Scientist: The target is a LexA repressor DNA-binding domain-containing protein from Alphaproteobacteria.

Target sequence: MTRIGVTERQAAVLTVIEDEVASGRPSPNTVELSRATGYSTGEIARILDALEYMGFITRIPNRRRNIRLCSPSVRMAPDDHLIAELTRRGYLVRKGLDQ

Starting minibinder: SEEEERRILEDIELVLKRPFSEAEQKAARKILRLIREEFSGEEKIGLLESALEFFENELPETDEPFSDEQIDEYYRRLVAQYRRKNA

Computed backbone of the complex, before any changes:
Amino acid sequence: MTRIGVTERQAAVLTVIEDEVASGRPSPNTVELSRATGYSTGEIARILDALEYMGFITRIPNRRRNIRLCSPSVRMAPDDHLIAELTRRGYLVRKGLDQ
Amino acid sequence: SEEEERRILEDIELVLKRPFSEAEQKAARKILRLIREEFSGEEKIGLLESALEFFENELPETDEPFSDEQIDEYYRRLVAQYRRKNA
Repeated sequence: MTRIGVTERQAAVLTVIEDEVASGRPSPNTVELSRATGYSTGEIARILDALEYMGFITRIPNRRRNIRLCSPSVRMAPDDHLIAELTRRGYLVRKGLDQ
Repeated sequence: SEEEERRILEDIELVLKRPFSEAEQKAARKILRLIREEFSGEEKIGLLESALEFFENELPETDEPFSDEQIDEYYRRLVAQYRRKNA
């Protein structure tokens, strides 16, 4: 377990996406993700669906190389929503209270 | 085997759903049908296994329907590419 709310396989795929996007390269397609992780293309498709549902990525429909990373504030983790709202209102740990 | 073929086709369908338009999906399915009708044995399986990479990299991105002539051209390119890689 490397991240809250994701499986080991999901984390591996997300890390590949993050590394590609951070380098300024186009997002990887399914075959490239399969090669980088060793998971089948079907498993990659299922993992991407899960990451999108959980809010770690978005995808532009009907476009290849279509993956974008989501900021943590848009993820669907329930307790993260509460923490983000309290932080935005300036409780406890906020600096630069503009959010 | 029939089970291996089914698994490969199921994986392709899962991948096609999001990055490919309806026109692209329809063209891909026609190409897959041609492979299944015209090849058998190990060559059929190899072609099916290579098809997704071909679709992701070589099929044009479009919302417009593909003509039968276009589908035949991309099908021939897929087969030729496969044979070059495995010659």

All structures and outcomes here are computed predictions, with nothing measured at the bench.

The first step is P19N. This proline in the binder's first helix rests against the target's R64 and makes a backbone hydrogen bond with R63.

Colleague: It comes out ahead in the prediction and becomes the working design. N19 hydrogen bonds to the target's T30 and N66 and pairs backbone to backbone with R64. Asparagine has a polar side chain and a backbone NH, both missing in proline, which probably suits this loop. Nearby, binder R18 trades its contacts with target R59 for a salt bridge to D49, while binder S21 and E61 gain bonds to N62 and R64, respectively.

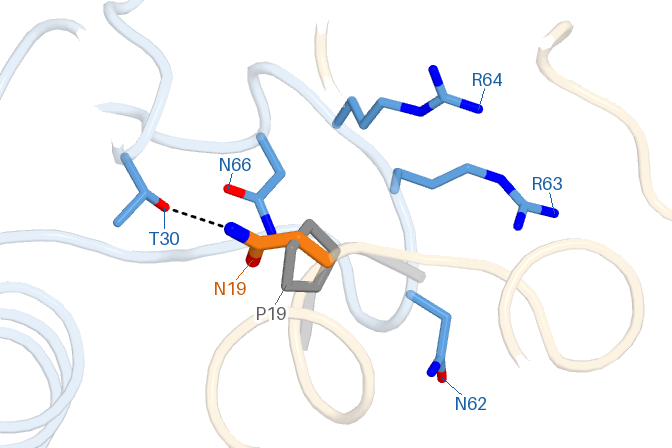
P19N near target T30, N62, R63, R64 and N66, with the old side chain gray, the new one orange and target residues blue. In every panel, a dashed line is a polar contact in that particular model; only those that persist from model to model count as bonds in the text.

Scientist: What about D11G? That aspartate, also in the first helix, sits against the target's G42.

Colleague: This one falls behind. Glycine only grazes the target's G42 and A45, so lost packing and a more flexible helix may both contribute.

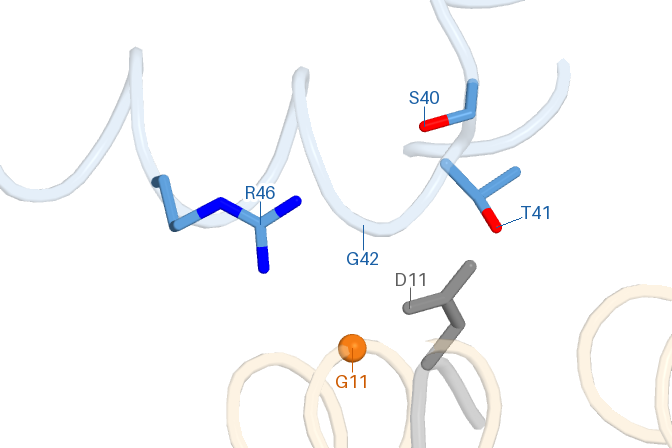
D11G with target S40, T41, G42 and R46.

Scientist: A turn along the helix, L14 touches the target's A45. How does L14M fare?

Colleague: The prediction is about level, so leucine stays. Methionine reaches the target's R46 as well as A45, but either hydrophobic side chain seems adequate.

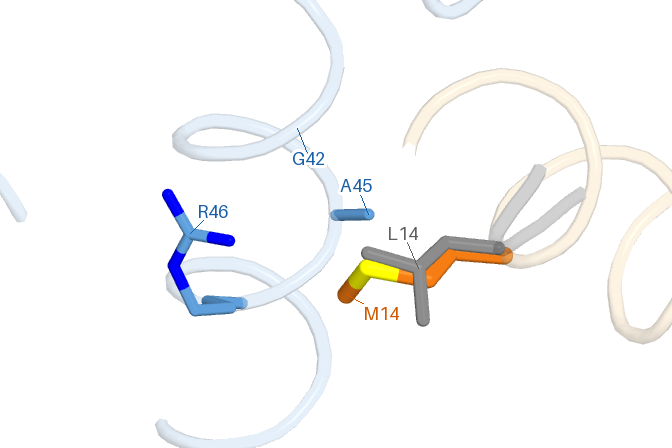
L14M beside target G42, A45 and R46.

Scientist: Next is K17R. The lysine meets the target only through a backbone hydrogen bond to N62.

Colleague: There is no real change, and it isn't kept. Arginine preserves both that bond and the positive charge.

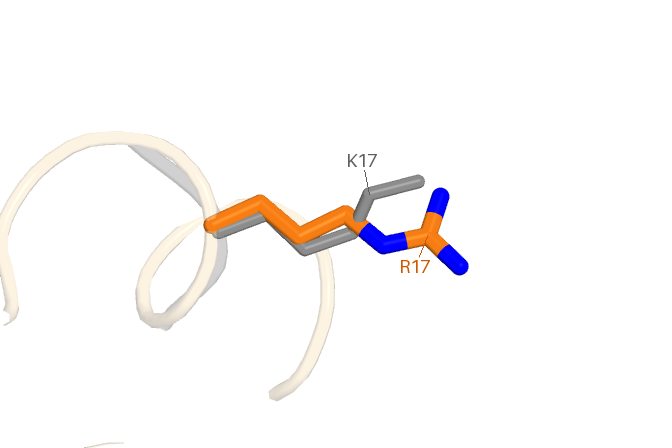
K17R, with no target residue close enough to draw.

Scientist: E56L is in the third helix. The glutamate lies against the target's N29 and T30, hydrogen bonds to T30 and the backbones of T30 and V31, and binds R64 through its own backbone.

Colleague: Leucine comes out behind. It touches the target's N29, V31 and R64 and keeps the backbone bond, but the bonds to T30 and V31 disappear, as does binder N19's bond to T30. The start of this target helix probably favors a hydrogen bond acceptor over hydrophobic packing.

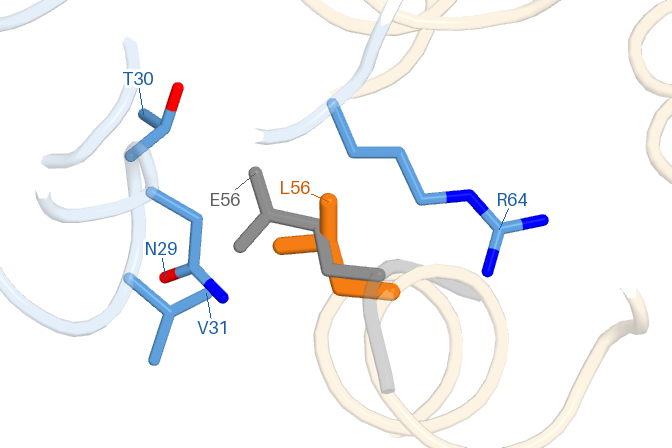
E56L among target N29, T30, V31 and R64.

Scientist: And L59F, in the loop after that helix? Binder L59 hydrogen bonds to the target's R64 through its backbone.

Colleague: The prediction puts it far behind. The bond survives, so the contacts don't explain the drop. The ring might fit poorly within the binder's own fold.

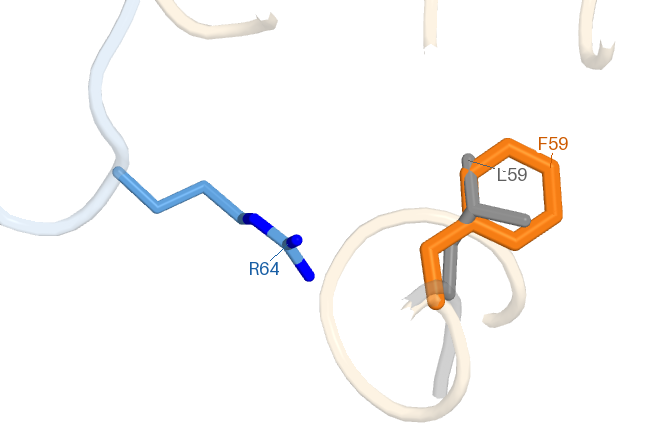
L59F next to target R64.

Scientist: Then R18V. Binder R18 forms a salt bridge with the target's D49, sits near the like-charged R59, and shares a backbone bond with N62.

Colleague: It comes out roughly even, and arginine stays. Valine keeps only the backbone bond, and binder E61 loses its salt bridge to target R64. Relief from repulsion by R59 may offset losing the D49 pairing.

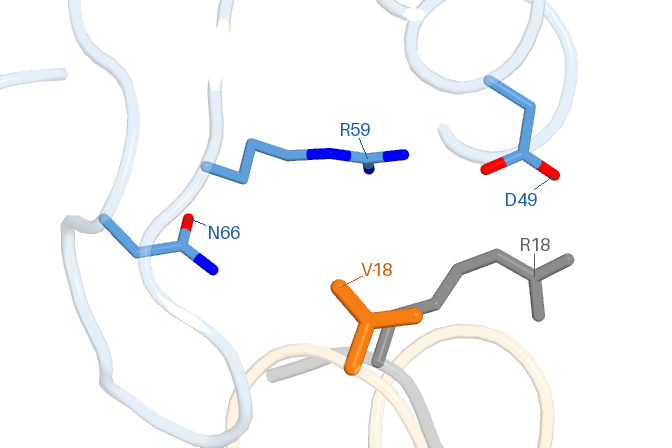
R18V with target D49, R59 and N66.

Scientist: What if that arginine, between the target's D49 and R59, becomes serine in R18S?

Colleague: Serine lands behind the working design. It keeps the same backbone bond to N62 as valine, so the contacts don't distinguish them.

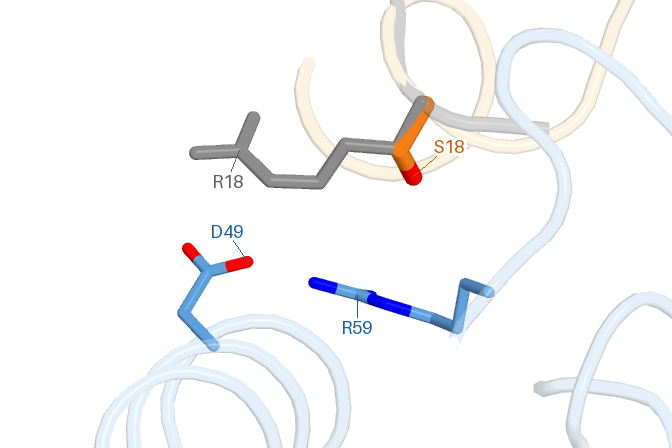
R18S near target D49 and R59.

Scientist: F20Q changes a loop residue that leans on the target's R64 and bonds to N62 through its backbone.

Colleague: In the prediction it slips behind. Glutamine keeps both contacts and adds a hydrogen bond to R64, though binder E61 loses its salt bridge there. An aromatic ring may support the arginine, or the binder's loop, better than an amide does.

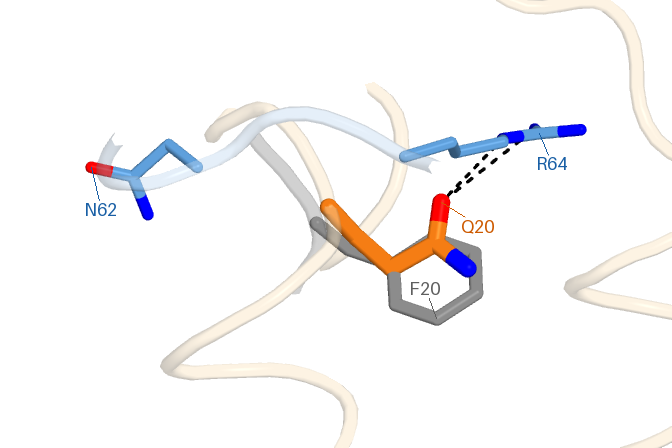
F20Q beside target N62 and R64.

Scientist: In the second helix, Q25 just brushes the target's N62. What does Q25H do?

Colleague: It makes little difference and isn't adopted. Histidine has no consistent target contact, suggesting that this position contributes little.

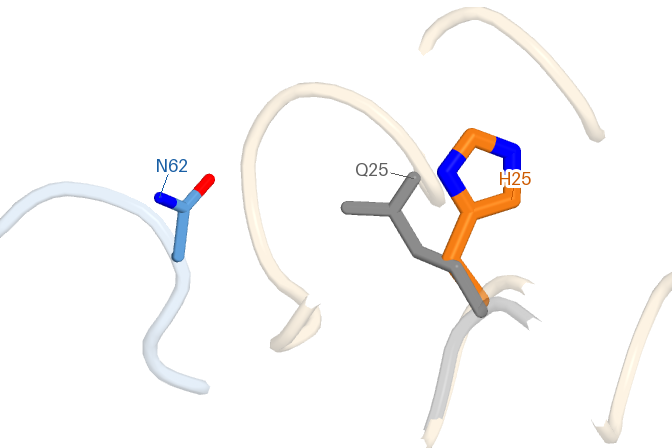
Q25H near target N62.

Scientist: Back to the aspartate against the target's G42, this time with D11K.

Colleague: It comes out far behind, and the prediction can't place the binder reliably, so there are no new contacts to read. A long, positive side chain may crowd G42 or be repelled by the target's nearby R46.

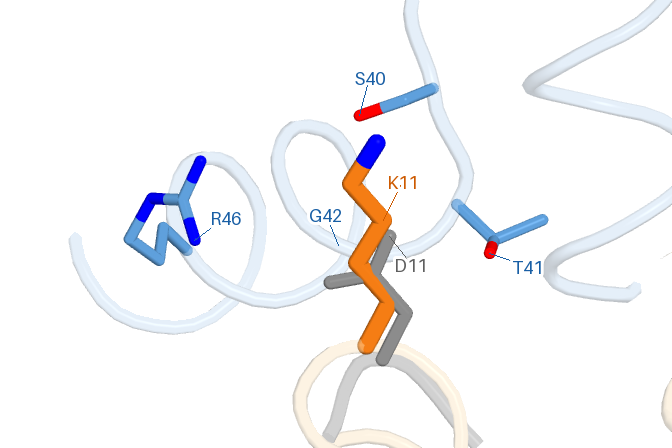
D11K with target S40, T41, G42 and R46.

Scientist: K17E reverses the charge of the lysine whose backbone bonds to the target's N62.

Colleague: Glutamate comes out ahead and joins the working design. The backbone bond remains and no contact is added; binder E61 even loses its salt bridge to target R64. The benefit may be longer-range attraction, since the target's loop carries R63, R64 and R65.

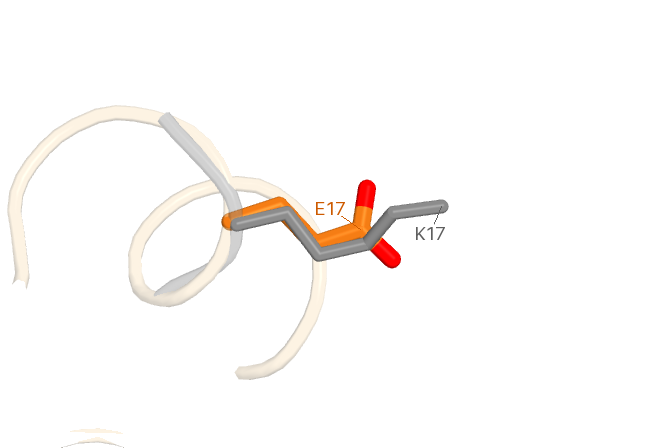
K17E, with no target residue within drawing range.

Scientist: That loop residue, E61, still lies against the target's R64. How about E61I?

Colleague: The prediction has it behind. Isoleucine touches R64 too, so the likely cost is removing a negative charge beside the arginines.

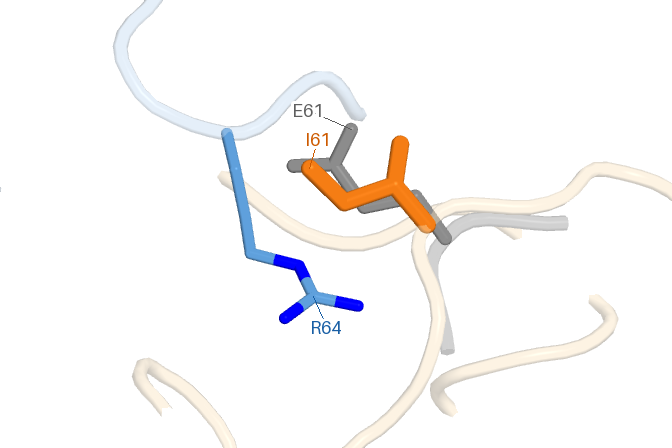
E61I against target R64.

Scientist: Now E56R. In the current model, the glutamate touches the target's N29 and makes a backbone bond to R64.

Colleague: This drops far behind, with no trustworthy placement of the binder. Arginine probably brings bulk and positive charge to a site that prefers an acceptor, which also fits the leucine result.

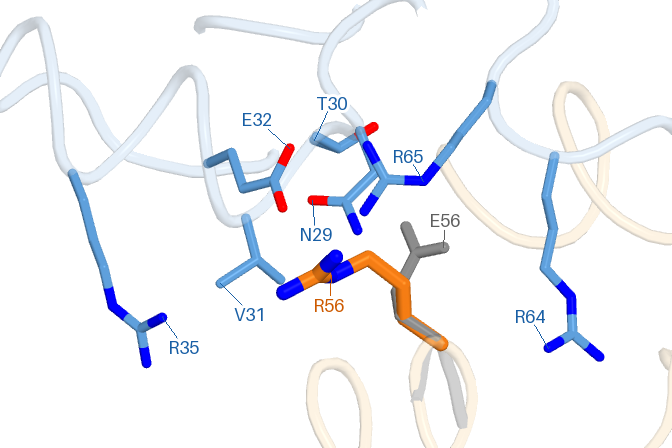
E56R laid onto the earlier design's pose, with target N29, T30, V31, E32, R35, R64 and R65.

Scientist: R18L again replaces the arginine that pairs with the target's D49 and lies close to R59.

Colleague: Leucine finishes far behind in the prediction. It touches the target's A45 and keeps the N62 backbone bond, but the salt bridge is gone. Valine tolerated that loss, although before K17E, so shape or the altered background may matter. The contacts don't settle it.

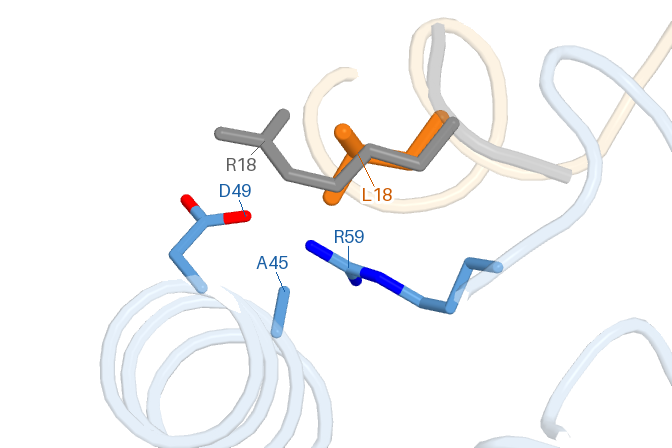
R18L among target A45, D49 and R59.

Scientist: What about E17Q, where the glutamate's only contact is its backbone bond to the target's N62?

Colleague: It comes out behind, with that bond intact. Glutamine is similar in size but neutral, which supports the inference that negative charge is what helps here.

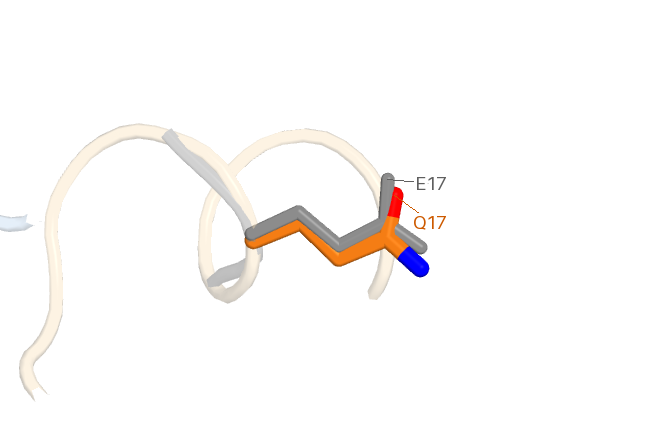
E17Q, with no target residue near enough to show.

Scientist: E24Q makes the same swap in the second helix, where E24 forms a salt bridge with the target's R64.

Colleague: That puts the design far behind. Glutamine hardly reaches R64, and binder F55 loses its backbone bond to it. Binder E17 and F20 also lose their bonds to target N62, and the backbone contacts gained by binder E56 and E61 don't compensate. The salt bridge probably anchors this whole target loop.

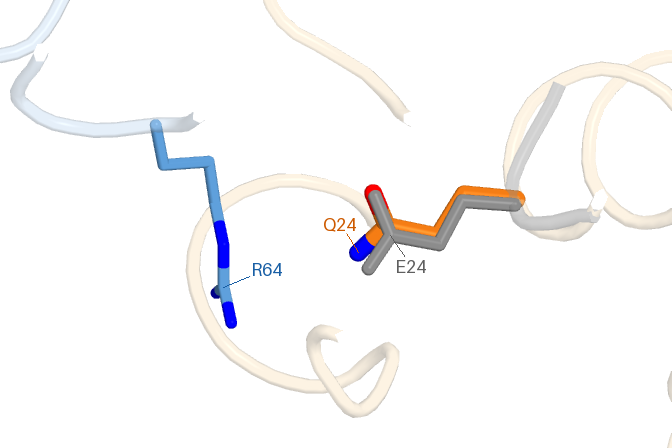
E24Q facing target R64.

Scientist: Next, S21T. This loop serine pairs backbone to backbone with the target's N62.

Colleague: The prediction places threonine ahead, and the working design takes it on. The N62 bond persists, while binder N19 exchanges its bond to target T30 for one to the backbone of R63. The branched side chain may steady the loop, though the contacts show no clear cause.

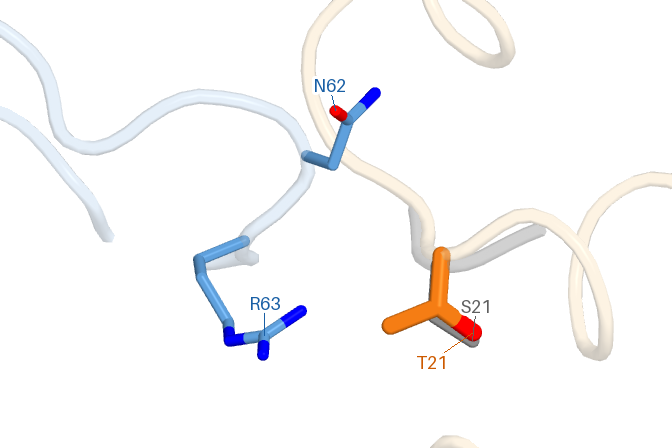
S21T with target N62 and R63.

Scientist: How does L59F fare in this background? The leucine still bonds to the target's R64 through its backbone.

Colleague: It comes out behind again, so leucine stays. F59 keeps the bond, and binder N19 and E56 now touch R64, but binder P60 loses its backbone bond to that arginine. The ring may distort the loop, although that bond wasn't lost the first time.

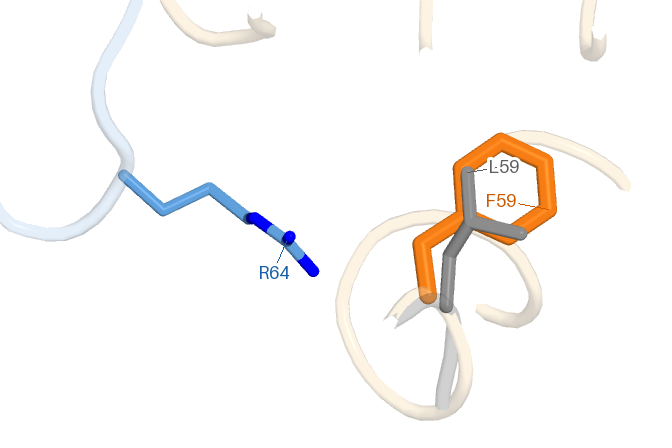
L59F in the later design, beside target R64.

Scientist: Which design is best overall?

Colleague: The one carrying P19N+K17E+S21T, which comes out far ahead of the start and has a confidently predicted interface.

Final sequence: SEEEERRILEDIELVLERNFTEAEQKAARKILRLIREEFSGEEKIGLLESALEFFENELPETDEPFSDEQIDEYYRRLVAQYRRKNA

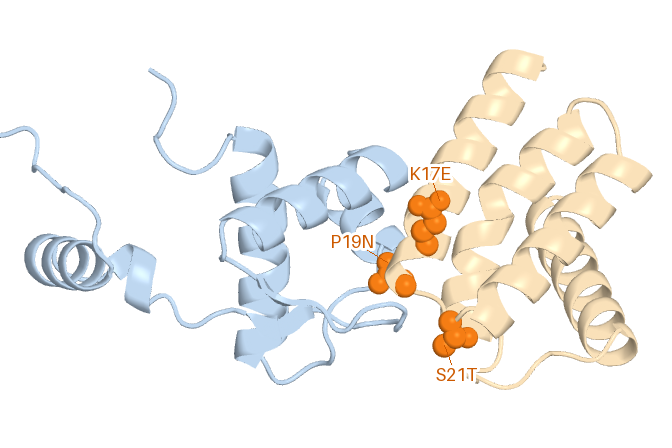
The whole final complex, with the target pale blue, the binder pale orange and side chains that differ from the start as orange spheres.

Scientist: So what does this target want from a binder?

Colleague: The predictions favor a binder that cradles the target's R64, with a salt bridge from E24, packing from F20 and E61, and backbone bonds from F55, E56, L59 and P60. Along the same target loop, they favor asparagine at binder position 19 for hydrogen bonding and threonine at 21, whose backbone meets N62.

They also favor acidic side chains at binder positions 11, 17, 24, 56 and 61, even where no salt bridge forms, with E56 accepting hydrogen bonds from the target's T30 and V31. Binder L52 and E53 cover V31, and E53 pairs with R35, though neither was varied. Binder position 14 takes leucine or methionine, 25 tolerates histidine, and 18 does best with arginine or, in the earlier background, valine.

The predictions argue most strongly against positive charge at binder positions 11 and 56, a neutral amide at 24, leucine at 18 and phenylalanine at 59.